# Designing a minibinder against a DUF429 domain-containing protein

The target is a DUF429 domain-containing protein from unclassified Alphaproteobacteria.

Target sequence: MPFDCTPVTEKQVCSASGNTLGIGINSWLAEPVRSRAIPPWYVSRRPECVGAAVAVLSRARELISDERRWCKRAFAVAWLDIPVHAGSRFARRYCALGAIKRAGRELGLPVDDANRALEWQTIIPVAGWNDDRKRTHADVIVAFDAAIAALDAMPVY

Starting binder sequence: GPNLKKFAVPETEEDYKYFRKRILEEYGGKIETELLMMEDFLELLKKRYEYVKKHLKGEEAEIYLKLLKEWIERMEKAIEEKKASQ

The two are predicted to dock like this:
Amino acid sequence: MPFDCTPVTEKQVCSASGNTLGIGINSWLAEPVRSRAIPPWYVSRRPECVGAAVAVLSRARELISDERRWCKRAFAVAWLDIPVHAGSRFARRYCALGAIKRAGRELGLPVDDANRALEWQTIIPVAGWNDDRKRTHADVIVAFDAAIAALDAMPVY
Amino acid sequence: GPNLKKFAVPETEEDYKYFRKRILEEYGGKIETELLMMEDFLELLKKRYEYVKKHLKGEEAEIYLKLLKEWIERMEKAIEEKKASQ
Repeated sequence: MPFDCTPVTEKQVCSASGNTLGIGINSWLAEPVRSRAIPPWYVSRRPECVGAAVAVLSRARELISDERRWCKRAFAVAWLDIPVHAGSRFARRYCALGAIKRAGRELGLPVDDANRALEWQTIIPVAGWNDDRKRTHADVIVAFDAAIAALDAMPVY
Repeated sequence: GPNLKKFAVPETEEDYKYFRKRILEEYGGKIETELLMMEDFLELLKKRYEYVKKHLKGEEAEIYLKLLKEWIERMEKAIEEKKASQ
């Protein structure tokens, strides 16, 4: 049985504006990271909660900053892409959600707001989005940056 | 009572570097090489195989045992290749 990151079925999300707004993210390399603003009800807005979400996302991004440490179809894998738990000392590569789970464990911080902030940028569930056949590592890194930027832009209470 | 060697409080920069080096060697002696980690992972796979064989039943368990056996064999080969390259 595969480990936590493997999706059973990916749900398609239809968007009338996706292609127009989907001009290649790499075409904006000389510009600030584009991000989709997070609605005020979508994550906790207390300063410590936003800070925790940013810390978790930043560490997760770092864990998979090298493309060789990113994977599809598993939260984490060891040698030979054998699935392991994201907290395993044998974990060598992570999907986006596995990296977040690993980061939360490392930092002792909750991951729900980090997951939600990333999902807000991917529009569809992160697991399916990460595992899409055409998904690139660059797409994943941009999504993390967009989520962090959106959290940094939120008013906190 | 038994005299466990006590480290002197470092008084100079050279003492501090020596003391730090000694501590890192004592604790860092557990720094695992990649080969040792691969061997530990192989042992985990073998333990998982035995656990599933003993405690789980049904078609799903049989599929998983077959997969674990394949992973064990591939890891054994990868470990041997790593040894030959070192």

All structures and binding outcomes here are predictions drawn from modeled interfaces, and none has been measured.

## Arginine at 32, leucine at 34 and tyrosine at 37

The first design gives the binder arginine in place of Glu32, leucine in place of Glu34 and tyrosine in place of Met37, and is a far poorer predicted binder than the start. Originally, the glutamates form salt bridges with the target's Arg89 and Arg92, respectively, and Met37 lies against its Trp79. No reliable pose emerges. Losing both charge pairs may be responsible, but the changes cannot be separated.

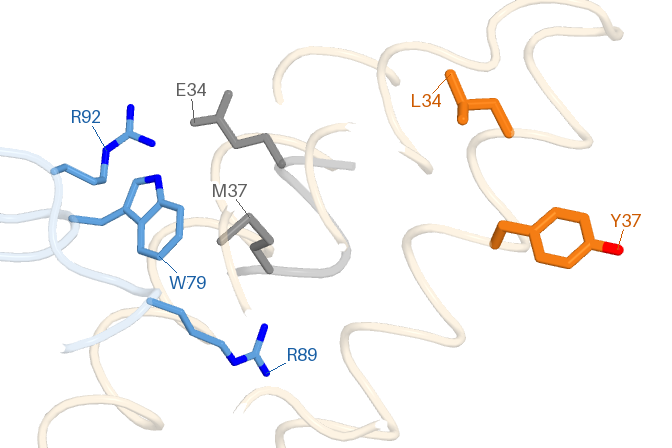
Tyr37 and Leu34 overlaid on the earlier pose near target Trp79, Arg89 and Arg92, with old side chains gray, new ones orange and target residues blue. Each close-up shows one of several predicted models, with close polar atoms joined by dashes; some don't hold up in repeat predictions, and the text doesn't count them.

## Aspartate at 60

Aspartate in place of Glu60 leaves predicted affinity essentially unchanged. Neither side chain at this third-helix position makes steady contact with the target. The starting design remains the current lead.

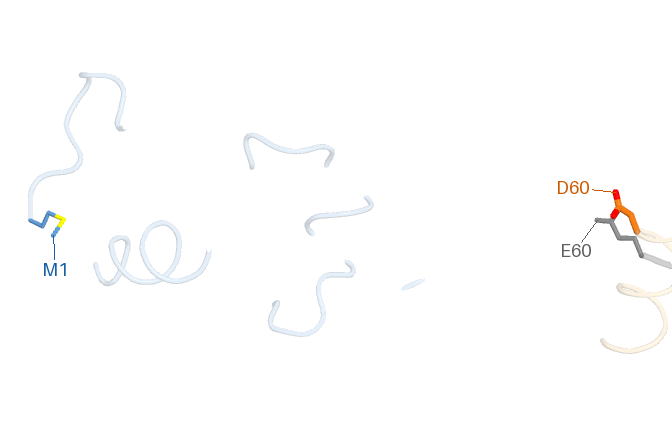
Aspartate in place of Glu60, with target Met1.

## Tryptophan at 34 and 38, and tyrosine at 41

Tryptophan in place of both Glu34 and Met38, with tyrosine in place of Phe41, is strongly disfavored by the calculation. All three original residues sit on the second helix and touch the target's Trp79, and Phe41 also meets its Ala78, Ile82, Val84 and Phe90. Larger side chains may crowd this patch, though the variant yields no dependable pose to check.

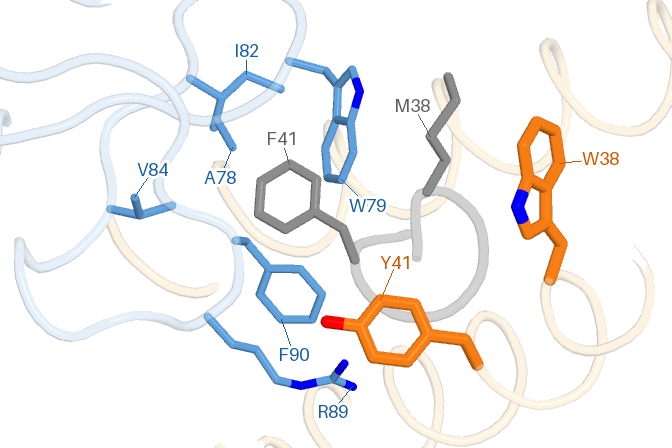
Tyr41 and Trp38 overlaid on the earlier pose around target Trp79, Ile82 and Phe90.

## Phenylalanine at 34

On its own, phenylalanine in place of Glu34 is predicted to weaken binding severely, and the binder can no longer be placed with confidence. The glutamate rests against the target's Trp79, hydrogen-bonds to it and pairs with its Arg92. A phenyl ring can supply neither polar interaction, which probably explains the loss.

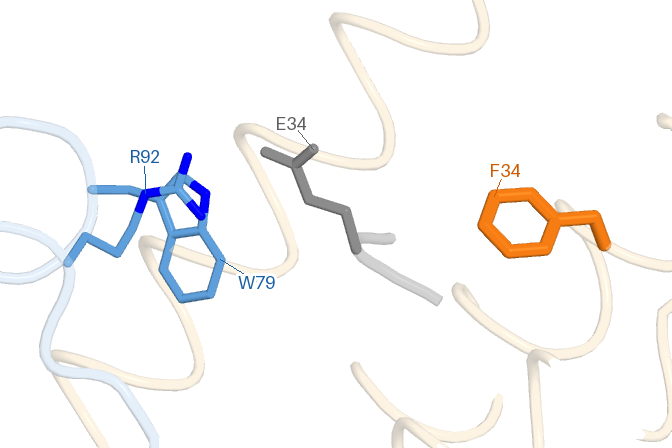
Phenylalanine in place of Glu34, overlaid on the earlier pose near target Trp79 and Arg92.

## Arginine at 5

With arginine in place of Lys5, predicted affinity is much higher. The lysine, in the binder's N-terminal loop, has no steady partner. Arginine lies against the target's Arg73, Ala74 and Phe75 and forms a salt bridge with its Asp131. The pose shifts: binder Gly1 and Leu4 gain backbone hydrogen bonds to target Arg73, and Leu4 meets target Pro83. Arginine's flat, hydrogen-bonding end appears to anchor the loop where lysine's does not. This design becomes the current lead.

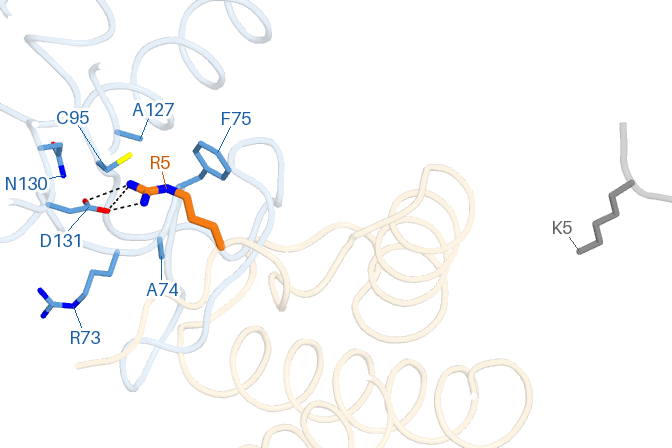
Arginine in place of Lys5 near target Arg73, Phe75 and Asp131, with the old binder overlaid on the new pose.

## Leucine at 75

Leucine in place of Met75, on the third helix, makes little difference in silico. Methionine touches the target's Trp79, Leu80 and Ile82, whereas leucine reaches only Leu80. A new salt bridge between binder Glu11 and target Arg89 may compensate, or the lost contacts may matter little. The change is not kept.

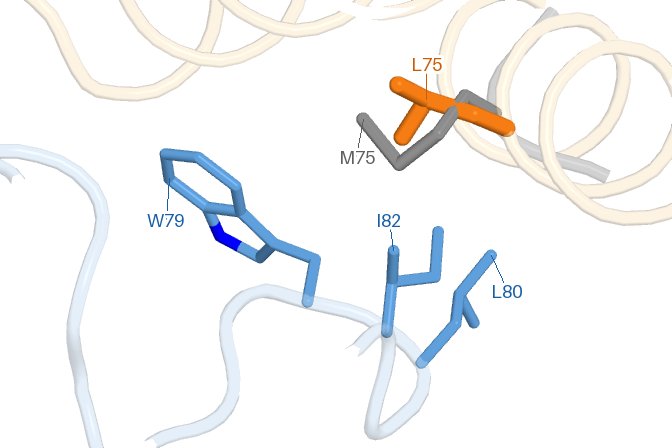
Leucine in place of Met75, beside target Trp79, Leu80 and Ile82.

## Arginine at 2, glutamate at 33 and isoleucine at 40

A design with arginine in place of Pro2, glutamate in place of Thr33 and isoleucine in place of Asp40 outperforms the current lead in silico. Where proline only grazes the target's Arg73, Arg2 makes a backbone hydrogen bond to it. Position 33 has no steady contact before or after. Ile40 gives up a salt bridge to target Arg89 but stays against Phe90, a suitable neighbor for a nonpolar side chain.

Elsewhere, binder Glu11 and Glu13 form salt bridges with Arg89 and binder Tyr16 meets Phe90, while a few loop contacts lapse, including Gly1's hydrogen bond. No single change can be credited, and all three carry forward in the new current lead.

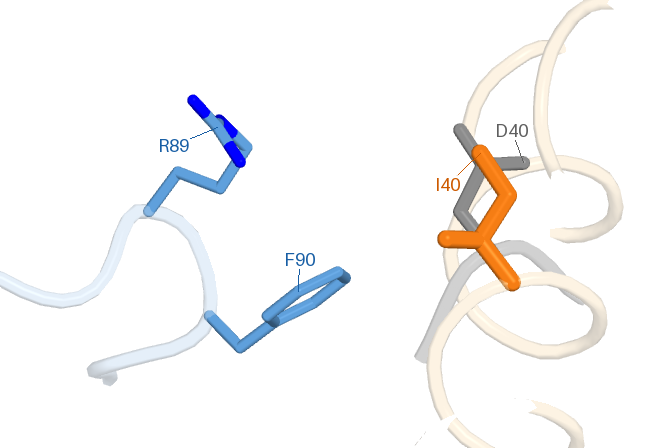
Isoleucine in place of Asp40, near target Arg89 and Phe90.

## Leucine at 5, serine at 37 and tyrosine at 74

Predicted affinity is far lower with leucine in place of Arg5, serine in place of Met37 and tyrosine in place of Arg74. Leu5 abandons arginine's contacts and merely brushes the target's His85, and binder Leu4 loses its backbone bond to target Arg73. Of methionine's target partners, Ser37 keeps Trp79 but loses Arg89 and Phe90. Tyr74 still meets target Leu80. The detached loop and the smaller residue at 37 could both contribute.

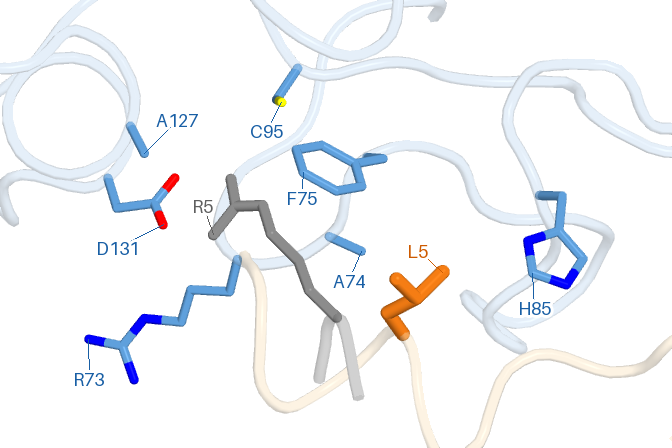
Leucine in place of Arg5, with target Arg73, Phe75, His85 and Asp131.

## Serine at 11

The calculation is indifferent to serine in place of Glu11. This loop glutamate hydrogen-bonds to the target's Ser88 and the backbone of Arg89, forms a salt bridge with Arg89 and touches Phe90. Serine retains only the Phe90 contact, so the polar network seems dispensable. The current lead stands.

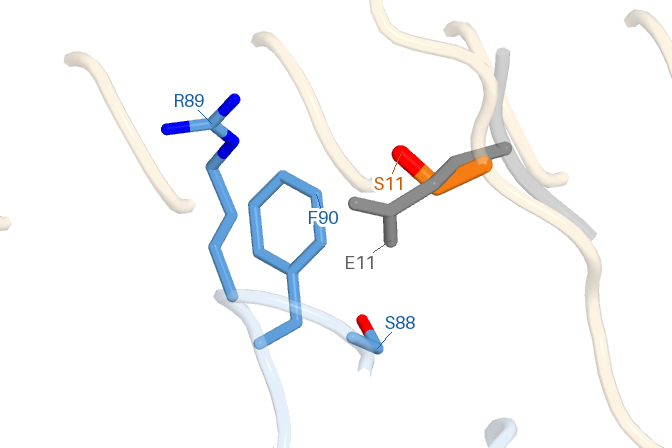
Serine in place of Glu11, near target Ser88, Arg89 and Phe90.

## Lysine at 13, leucine at 34 and isoleucine at 44

Combining lysine in place of Glu13, leucine in place of Glu34 and isoleucine in place of Leu44 gives a much poorer predicted binder. No trustworthy pose remains. The changes remove the acidic partners at 13 and 34 for the target's Arg89 and Arg92, and reshape a contact with its Phe90. Given the result with phenylalanine, losing Glu34 may be enough.

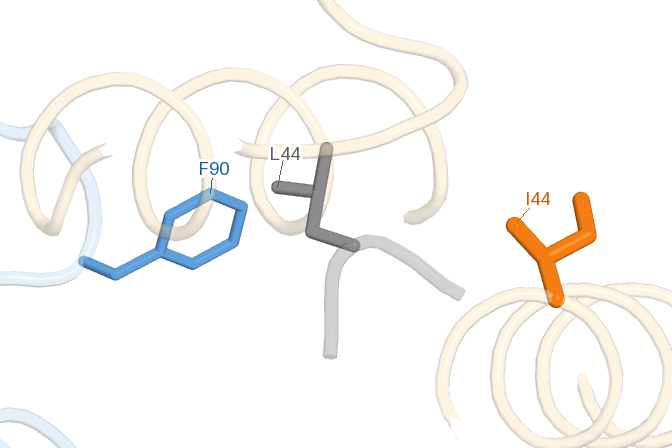
Isoleucine in place of Leu44, overlaid on the earlier pose beside target Phe90.

## Serine at 2 and phenylalanine at 37 and 75

With serine in place of Arg2 and phenylalanine in place of both Met37 and Met75, the design underperforms badly in silico and finds no convincing pose. Arg2 bonds to the target's Arg73 through its backbone, which serine could also do. The methionines both touch target Trp79, and rigid rings may fit there less readily than flexible chains, although neither is tested alone.

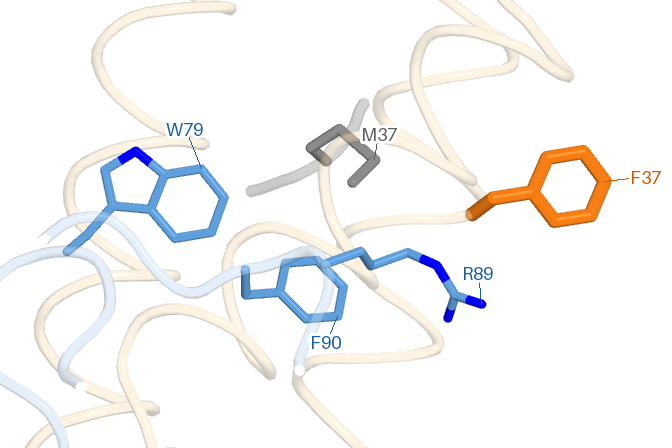
Phenylalanine in place of Met37, overlaid on the earlier pose near target Trp79, Arg89 and Phe90.

## Glutamate at 38

Glutamate in place of Met38 is predicted to weaken binding greatly. Methionine lies against the target's Trp79, while glutamate holds no steady contact. The pose shifts, and binder Ala8, Val9 and Glu11 lose interactions with target Val84, Pro83 and Ser88, respectively. A charge at this nonpolar contact seems to unsettle the wider interface.

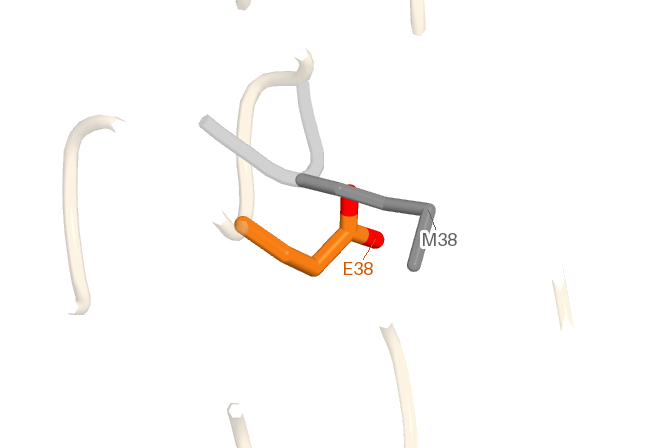
Glutamate in place of Met38, with the old binder overlaid on the new pose and no target residue close enough to draw.

## Leucine at 5, tyrosine at 9 and histidine at 10

The calculation disfavors leucine in place of Arg5 together with tyrosine in place of Val9 and histidine in place of Pro10. Leu5 retains only the target's Phe75. Tyr9 keeps the backbone bond to target Pro83 and adds one to His85, which His10 contacts more fully than proline does. Binder Arg2 takes over the salt bridge to target Asp131, but Leu4 loses its bond to target Arg73 and Leu45 leaves target Ile82. The new contacts apparently do not make up for those lost.

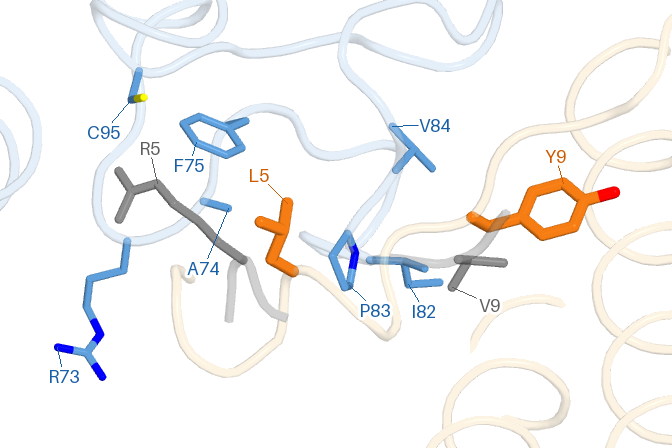
Leu5 and Tyr9, with target Arg73, Phe75, Pro83 and Val84.

## Isoleucine at 2

Predicted affinity holds about level with isoleucine in place of Arg2. The backbone hydrogen bond to the target's Arg73 gives way to a glancing contact, suggesting that it contributes little. The current lead keeps its arginine.

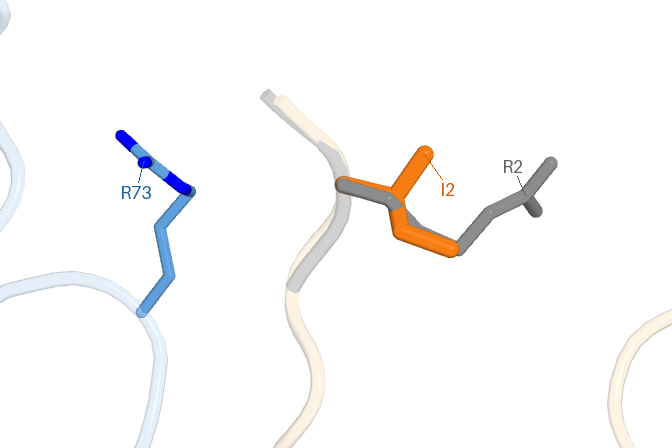
Isoleucine in place of Arg2, beside target Arg73.

## Threonine at 2, serine at 11 and leucine at 75

Threonine in place of Arg2, serine in place of Glu11 and leucine in place of Met75 together leave predicted binding much as it is. Thr2 only skims the target's Arg73, Ser11 keeps just its Phe90, and Leu75 just its Leu80. Even combined, the lost contacts appear to cost little. None of the changes is adopted.

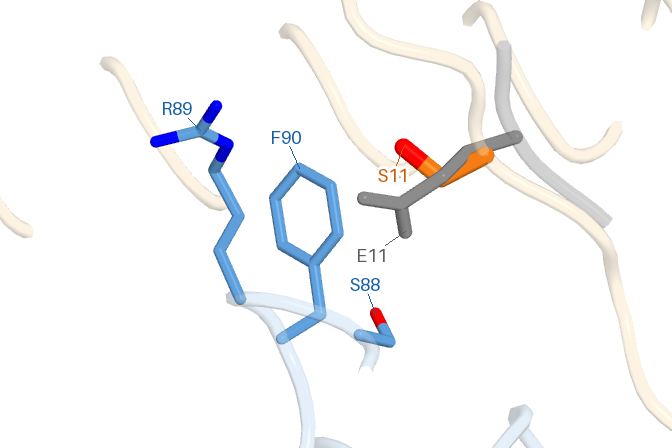
Serine in place of Glu11 in the combined design, near target Ser88, Arg89 and Phe90.

## Tyrosine at 5

Tyrosine in place of Arg5 performs on a par with the current lead in silico. It covers the same target residues, Arg73, Ala74 and Phe75, and replaces the salt bridge to Asp131 with a hydrogen bond. A flat group that donates a hydrogen bond thus seems to matter more than positive charge. Arg5 is retained.

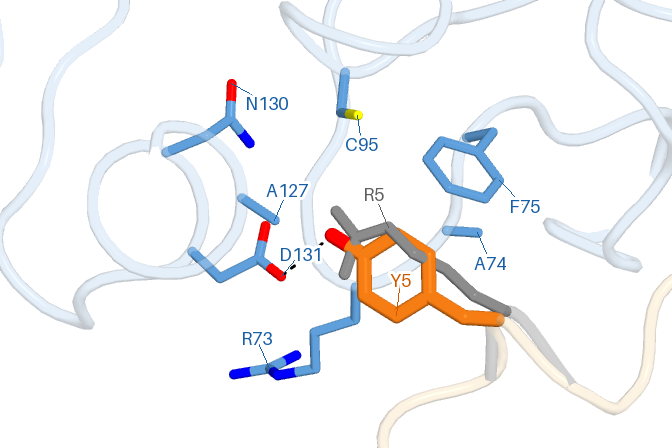
Tyrosine in place of Arg5, near target Arg73, Phe75 and Asp131.

## Aspartate at 34, leucine at 37 and glutamate at 75

Aspartate in place of Glu34, leucine in place of Met37 and glutamate in place of Met75 make a far poorer predicted binder, with no reliable pose. Aspartate keeps the charge but may be too short to link the target's Trp79 and Arg92. Leu37 adds branching near Trp79, and Glu75 brings charge to a nonpolar patch. Any of these could contribute.

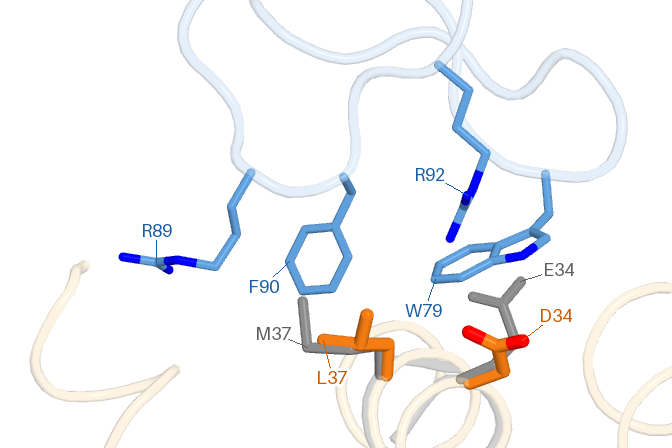
Leu37 and Asp34 overlaid on the earlier pose near target Trp79, Phe90 and Arg92.

## Proline at 9, leucine at 41 and lysine at 75

Proline in place of Val9, leucine in place of Phe41 and lysine in place of Met75 are strongly disfavored by the calculation, which cannot settle on a pose. Proline lacks the amide hydrogen that Val9 may use in its backbone bond to the target's Pro83. Leucine offers less surface to the hydrophobic patch around Phe41, and lysine puts charge beside target Leu80 and Ile82. Their separate effects are unknown.

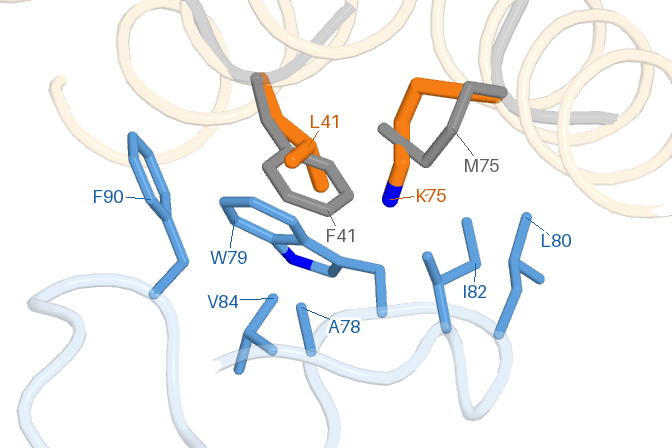
Leu41 and Lys75 overlaid on the earlier pose near target Trp79, Leu80, Ile82 and Phe90.

## The resulting design and what the target favors

The best design overall carries Arg2, Arg5, Glu33 and Ile40. Its modeled interface is confident, and its predicted affinity is much higher than that of the start.

Final binder sequence: GRNLRKFAVPETEEDYKYFRKRILEEYGGKIEEELLMMEIFLELLKKRYEYVKKHLKGEEAEIYLKLLKEWIERMEKAIEEKKASQ

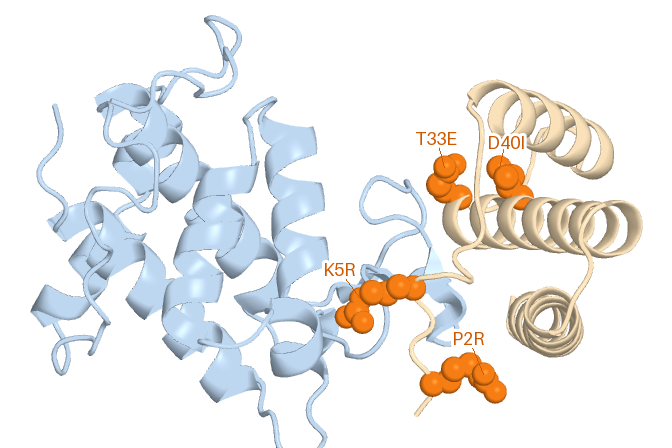
The final complex, with the target pale blue, the binder pale orange and side chains that differ from the start as orange spheres.

The predictions favor a binder that covers the target's hydrophobic surface around Trp79, Ile82 and Phe90. Binder Phe41 is at its center, with Met37 and Met38 alongside and Ile40, Leu44, Leu45, Trp71 and Met75 around them. At the edge, position 34 favors a glutamate linking target Trp79 and Arg92. A second anchor comes from the binder's N-terminal loop, where position 5 favors arginine or tyrosine reaching target Phe75 and Asp131, supported by backbone bonds from Leu4 and Val9.

Binder positions 2, 11 and 60 tolerate the alternatives tested without other disruptive changes, and position 75 accepts leucine. The clearest things to avoid are phenylalanine at 34 and glutamate at 38. Designs with any other replacement of Glu34, leucine at 5, a replacement of Met37 or Phe41, or a ring or charge at 75 are also disfavored, although that evidence comes only from combined changes.